How does a small protein hold on to a surface that mixes exposed backbone, aromatic rings and charged side chains? Each wants a different partner, and every polar group that gets buried must give up its water. That was the problem posed by our target, a 3-dehydroquinate synthase N-terminal domain-containing protein from Erysipelotrichales.

The target sequence: MQTEKQQVYHCRGIVKQLNAYIKADKLLILCESDVPAEIKKDITAQFPEAACYTVPGTAHIKTFDHLEAIVRFLYQSGCQKDSSLLIIGNQQLKELGGFIASAYCCGIAYLYVPLTGNAAQHAASHFCGVDLMGIPDVLQSCHEPRMVFLDEDIFESEHNAA

The starting minibinder, 87 residues long: SEIVSVDVDPDKIEQLRITDDDGNEFEVTIYPDKIDGKTKYYVNALYKLPGNSVKTRQAEIDSDSEGYLTFDFGDATLPLKLNFKDN

Co-folded model of the target and the binder:
């Protein structure tokens, strides 16, 4: 039995072509509120049947309250073992979403689009975690993203909104 | 259709399940994000369809607005009124 290998794509404009790479039968999109509207539109238009969920881009996203809300979204959207979770956001959202993906249905695949160069540095990492009792990352899992999409056009655009 | 009124708190994730008069079922989650003394709310609305299918919509609304949102899913609509605690 062969384990699927992680794919890391580094190409400008690749977020406009995600549907050429992502062939999941059931895709769910978890999107950070800080994603520029044009980028969100470019990605979501490629997957018109995908359920999409927006969360705040706060540094405190890795909590059980946010975990519960996101799991409710997955459950109510019909997420199953063969579903894939597309995470579009910063490193904190990736670590939370990856943790959820590691536990949901004994593990589902997730795909990651980082929005910043800082998030991109660790985008392929298997590290996932959730804070509890005021202690960072007290719960951890090891679940690497199936695919990572590094688009330099996005990293440059993140600082142009200021 | 009847507007569903929701009291929102800038310190809580608000979650509710709504069934309209036609039996349509919705899930709504409201995320607060405090920015510069104001709160922006991210509203995720989910309309449940037969066969494990759903439709989703998203909206943003500032705490200094009137609080009205309407989600059009095509075959159903969900009108909401958010009552902001800090206003």
């Amino acid at each position: 039995m062969q384990t699927e290998k992680q794919q890391v794509y580094h190409c400008r404009g690749i977020v406009k072509q995600l549907n050429a790479y992502i062939k999941a039968d059931k895709l769910l999109i978890l999107c950070e509120s800080d994603v520029p509207a044009e980028i969100k539109k470019d990605i979501t238009a490629q997957f018109p049947e995908a359920a999409c969920y927006t969360v705040p881009g706060t540094a405190h996203i890795k909590t059980f309250d946010h975990l519960e809300a996101i799991v409710r979204f997955l459950y109510q959207s019909g997420c199953q073992k063969d579903s894939s979770l597309l995470i579009i956001g910063n490193q904190q959202l990736k670590e939370l979403g990856g943790f959820i993906a590691s536990a949901y249905c004994c593990g589902i695949a997730y795909l990651y689009v980082p929005l910043t160069g800082n998030a991109a540095q660790h985008a392929a990492s298997h590290f996932c975690g959730v804070d509890l009792m005021g202690i960072p990352d007290v719960l951890q899992s090891c679940h690497e993203p199936r695919m990572v999409f590094l688009d330099e056009d996005i990293f440059e655009s993140e600082h142009n909104a200021a | 259709s009847e507007i569903v009124s929701v009291d929102v708190d800038p310190d809580k994730i608000e979650q509710l399940r709504i069934t309209d008069d036609d039996g349509n079922e919705f899930e709504v989650t409201i995320y607060p994000d405090k920015i510069d003394g104001k709160t922006k709310y991210y509203v995720n609305a989910l309309y449940k369809l037969p066969g494990n299918s759903v439709k989703t919509r998203q909206a943003e609304i500032d705490s200094d607005s009137e609080g009205y949102l309407t989600f059009d899913f095509g075959d159903a609509t969900l009108p909401l009124k958010l009552n902001f605690k800090d206003n």

The binder laid its strands across a target strand and the neighbouring helix and loops. Every structure and every effect on binding that follows was computed, not measured.

## Mutant 1: E27K+Q58M

The predicted outcome for E27K+Q58M, against the starting design, was a large loss. Binder E27 had rested against target Q76, while binder Q58 hydrogen-bonded to the backbone of target C52. The pair reversed a charge and removed a bonding amide, and no reliable pose remained. We cannot divide the blame between them.

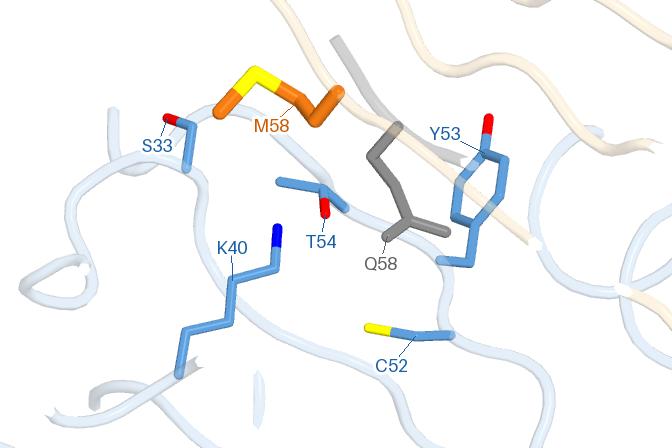
Q58M near target S33, K40 and C52 to T54, with the old side chain gray, the new one orange and target residues blue. In every panel, a dashed line is a polar contact in that particular model; the text counts only contacts that most of the models share.

## Mutant 2: D33W

D33W was expected to bind far more weakly than the start, still our working design. Binder D33, on strand 3, had leaned on target P56. The mutant could not be placed with confidence, perhaps because an indole was too bulky beside that loop.

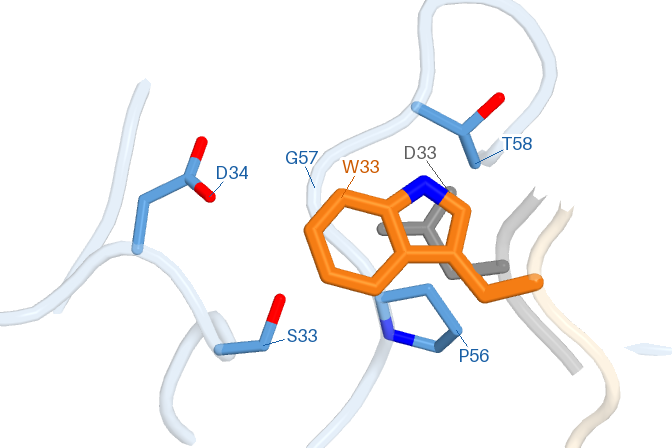
D33W beside target S33, D34 and P56 to T58.

## Mutant 3: N44V

In predicted binding, N44V was badly impaired. Binder N44, on strand 4, had touched target Y53 and hydrogen-bonded to the backbone of T54. Valine suits a strand, but its side chain cannot make that bond, which may be why the pose became uncertain.

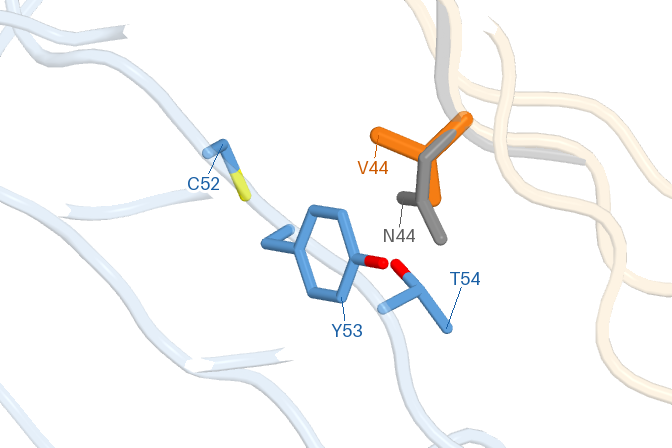
N44V laid onto the earlier pose, with target C52, Y53 and T54.

## Mutant 4: N44T

N44T sent computed binding far down as well, leaving no trustworthy pose. Threonine does offer a hydroxyl, but on a shorter, branched side chain that probably could not reach the target's T54 backbone as asparagine had.

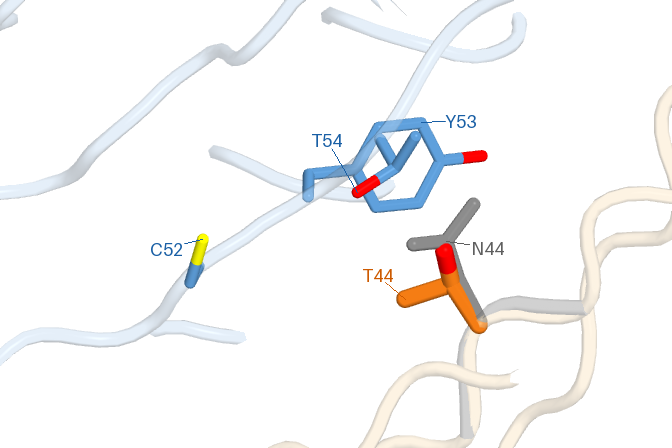
N44T overlaid on the earlier pose beside target C52, Y53 and T54.

## Mutant 5: R17D+T29S

With R17D+T29S, the binder was predicted to hold the target far more tightly, and this became the working design. Binder R17 had sat near target R72, positive against positive. D17 made no steady contact, but the repulsion was gone, and R72 traded a hydrogen bond with binder Q15 for a salt bridge with binder E27. Binder S29 kept threonine's hydrogen bond and packing with target Y53. Charge relief seems the likelier explanation, though neither edit was tried alone.

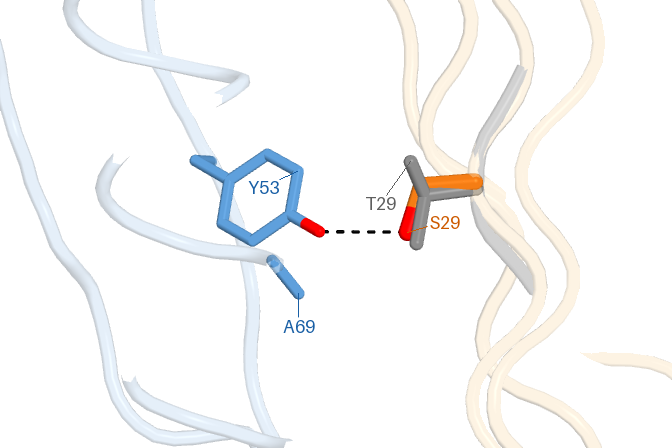
T29S with target Y53 and A69.

## Mutant 6: Q58Y

Against the new working design, the predicted result for Q58Y was a wash. The tyrosine gave up the backbone bond to target C52 and lay against T54, while binder D33 exchanged contact with target P56 for a hydrogen bond to T58. These changes may have cancelled out, and glutamine stayed.

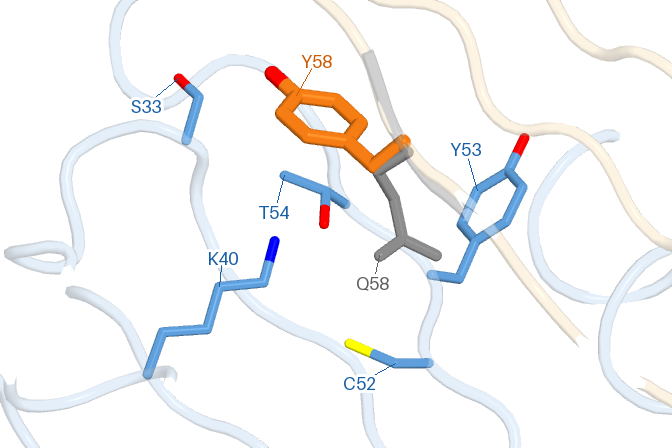
Q58Y among target S33, K40 and C52 to T54.

## Mutant 7: T56I

T56I was expected to bind much more weakly. On strand 5, binder T56 had touched target A51 and hydrogen-bonded to the C52 backbone. Isoleucine kept the branching but added bulk and lacked the hydroxyl, a plausible reason why no convincing complex emerged.

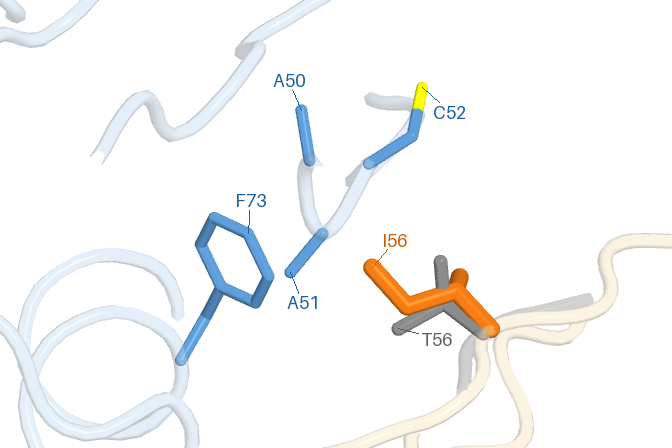
T56I laid onto the earlier pose, with target A50, A51, C52 and F73.

## Mutant 8: N44L

Modelled binding was severely impaired by N44L, and the pose was unresolved. Leucine is close to asparagine in size and shape, so this pointed to the amide, and its bond to the target's T54 backbone, as the missing ingredient.

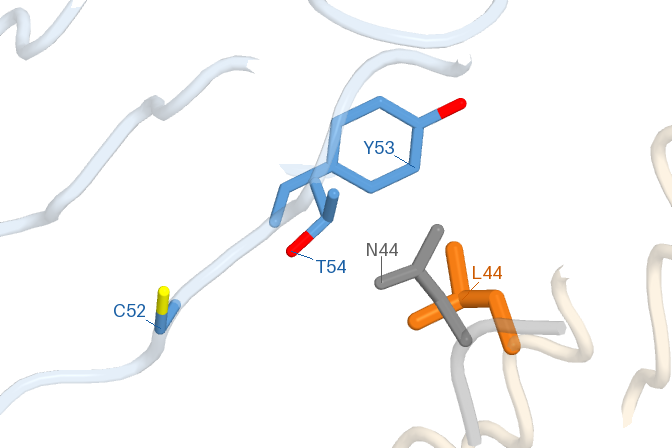
N44L facing target C52, Y53 and T54.

## Mutant 9: L46H

L46H took predicted binding far below the working design. Binder L46 had nestled against target Q76. Histidine hydrogen-bonded to that residue and touched target F73, while binder K48 lost its own bond to Q76. These contacts do not readily explain so large a drop, though burying a polar ring may have been costly.

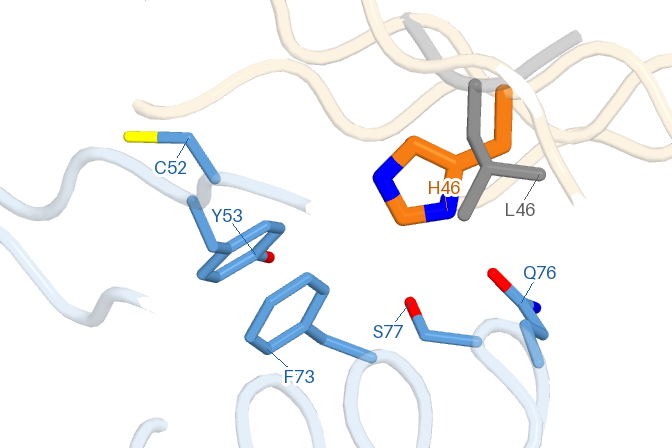
L46H among target C52, Y53, F73, Q76 and S77.

## Mutant 10: I13E

Carrying I13E, the binder was predicted to hold on far more loosely. Its loop residue I13 had covered D65, H66 and A69 on the target helix. Glutamate kept only H66, adding a hydrogen bond there. Binder Q15, Y31 and D33 also lost packing, and D33 came near the like charge of target D34. An acid was probably a poor replacement for hydrocarbon beside target D65.

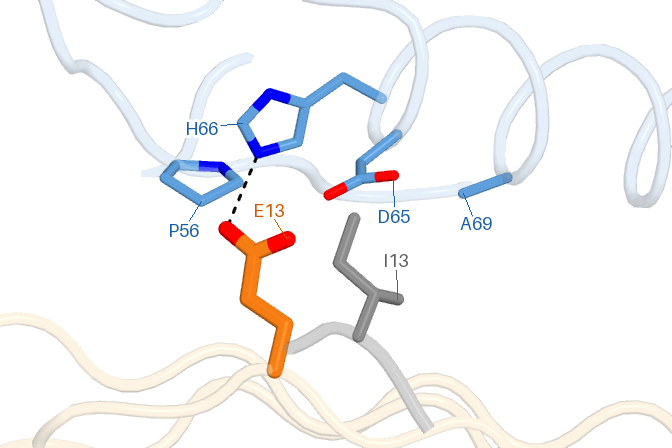
I13E with target P56, D65, H66 and A69.

## Mutant 11: Y42H

The computed outcome for Y42H was a draw, and it was not kept. Binder Y42 had touched target S33 and P56, whereas the smaller ring reached only P56, suggesting that the serine contact contributed little.

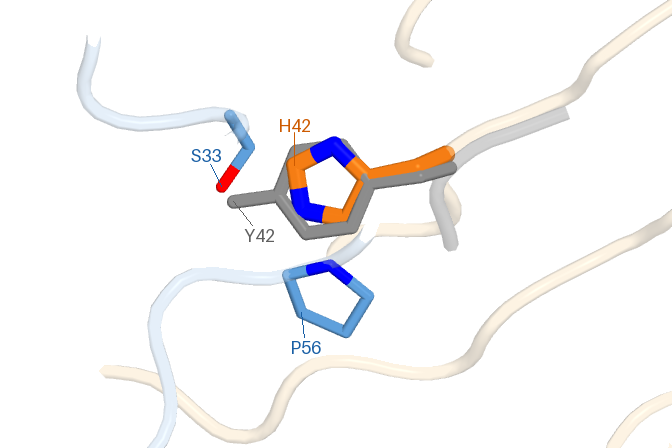
Y42H beside target S33 and P56.

## Mutant 12: N44I

N44I was expected to bind far more weakly than the working design. Asparagine's contacts with target Y53 and T54 gave way to no dependable pose. Isoleucine offered more hydrocarbon than valine, but apparently that could not replace a hydrogen bond to the backbone.

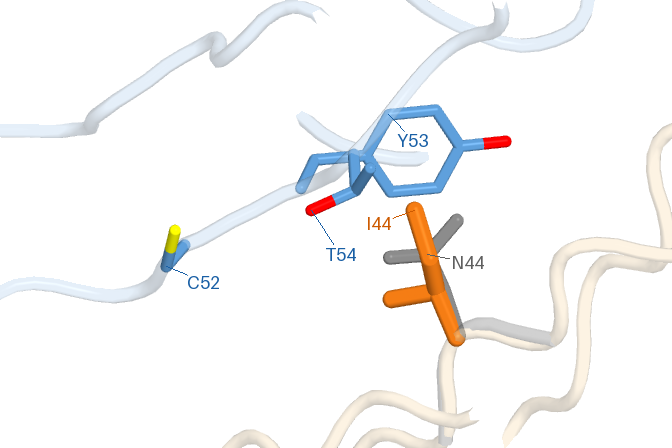
N44I superimposed on the earlier pose, with target C52, Y53 and T54.

## Mutant 13: Q15V+N44E

Predicted binding suffered heavily with Q15V+N44E. Binder Q15 had lain against target A69 and R72, and the mutant could not be reliably positioned. Glutamate at binder position 44 is polar, but it is longer than asparagine and, when charged, cannot donate a hydrogen bond. That fitted the other losses there, although Q15V may have contributed.

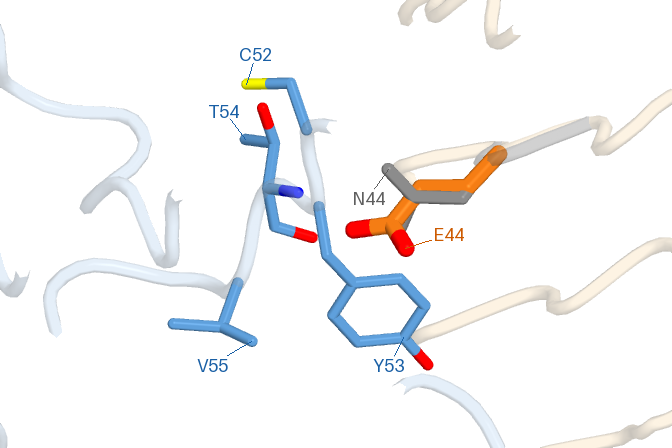
N44E laid onto the earlier pose along target C52 to V55.

## Mutant 14: E27A

E27A moved computed binding up, and it joined the working design. Alanine only grazed target Q76 and gave up the salt bridge to R72. Meanwhile, Q76 switched its hydrogen bond from binder K48 to binder D17. A salt bridge does not always repay the cost of shedding water, and trimming this side chain may have let D17 reach its partner.

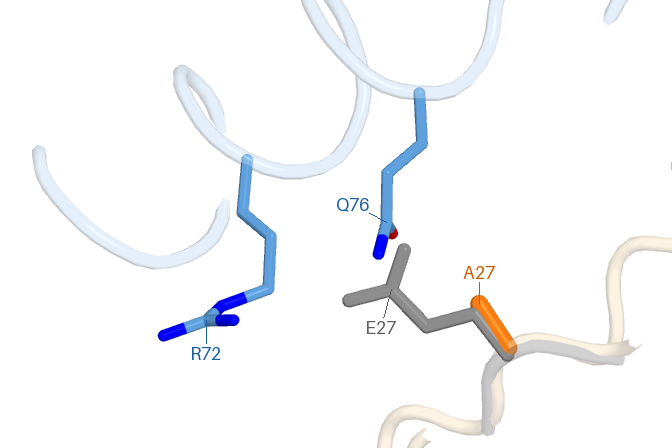
E27A with target R72 and Q76.

## Mutant 15: Y31L

With Y31L in place, the binder was predicted to grip more tightly, and the edit was carried forward. Leucine kept tyrosine's contacts with target Y53, V55, P56 and H66, but not A69. Binder D33 gained contact with target A59, while binder N44 lost packing against target T54 and kept the hydrogen bond. A smaller nonpolar side chain may have settled more easily into this patch.

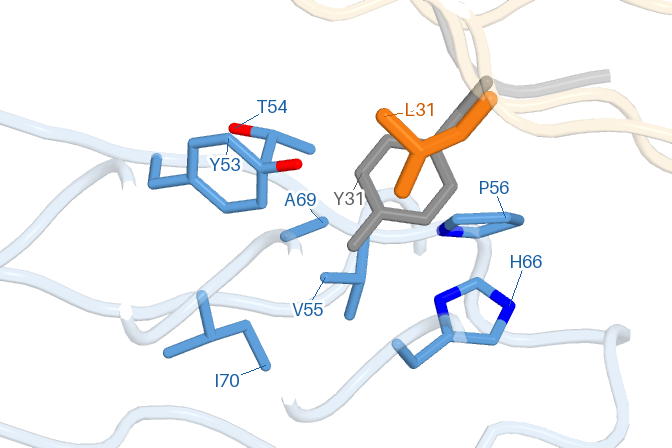
Y31L amid target Y53, V55, P56, H66 and A69.

## Mutant 16: L31A

For L31A, the predicted result was about even with the working design, so leucine stayed. Alanine touched only target P56, losing Y53, V55 and H66. The contacts do not explain this tolerance, but it suggested that leucine's advantage came more from removing tyrosine than from filling space.

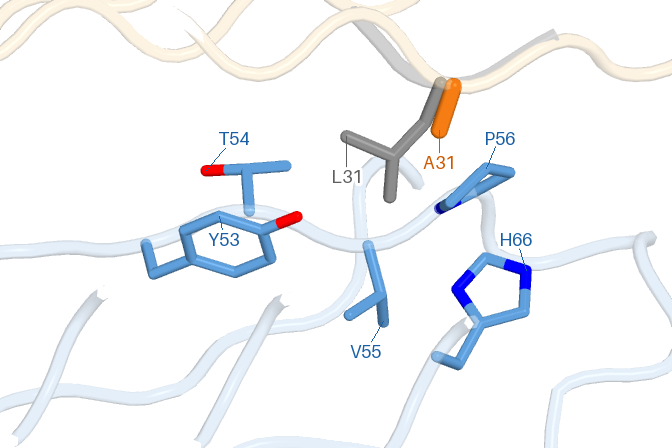
L31A with target Y53 to P56 and H66.

## Mutant 17: L31Y+T77I

L31Y+T77I was expected to bind more weakly, and was set aside. Tyrosine touched the same target residues as leucine, but binder D33 lost its hydrogen bond to target T58 and its contact with A59. Binder position 77, on strand 7, made no steady target contact either way. The earlier Y31L result made tyrosine the likelier cause, without clearing T77I.

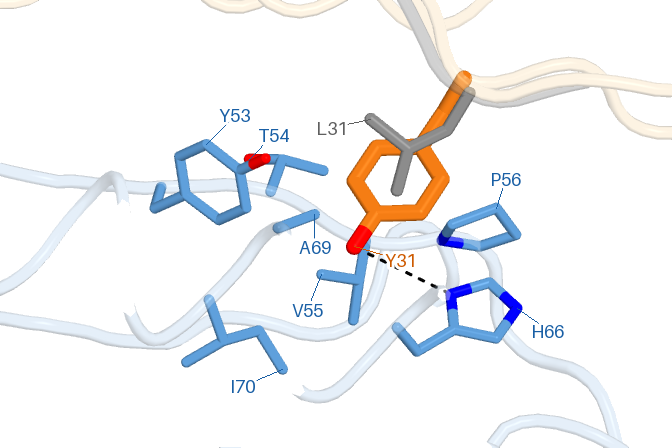
L31Y amid target Y53, V55, P56, H66 and A69.

## What the predictions favored

The best design overall carried R17D+E27A+T29S+Y31L, with a confidently modelled interface and far better predicted binding than the start.

Its sequence: SEIVSVDVDPDKIEQLDITDDDGNEFAVSILPDKIDGKTKYYVNALYKLPGNSVKTRQAEIDSDSEGYLTFDFGDATLPLKLNFKDN

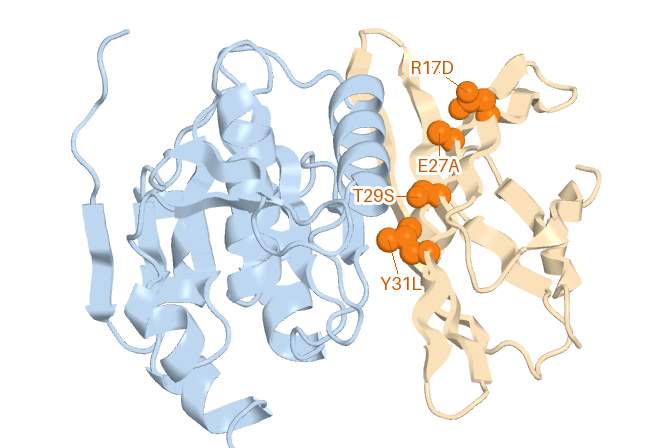
The whole final complex, with the target pale blue, the binder pale orange and side chains that differ from the start as orange spheres.

So what did this target want? Above all, the predictions favored polar side chains matched to its exposed backbone: binder N44 for target T54, and binder T56 for target C52. Every mutant replacing either fared far worse. Around these, they favored nonpolar packing, with binder I13 against the target helix and binder L46 against target Q76.

Near target R72, the preferred binder had aspartate at 17 and alanine at 27, with serine at 29 bonding to target Y53. Binder position 31 did best with leucine or alanine, while 42 tolerated histidine and 58 tolerated tyrosine.

On the binder, the predictions argued against an acid at 13, histidine at 46, large aromatics at 31 and 33, and probably positive charge facing target R72. Most consistently, they argued against trading the backbone hydrogen bonds from 44 and 56 for hydrocarbon.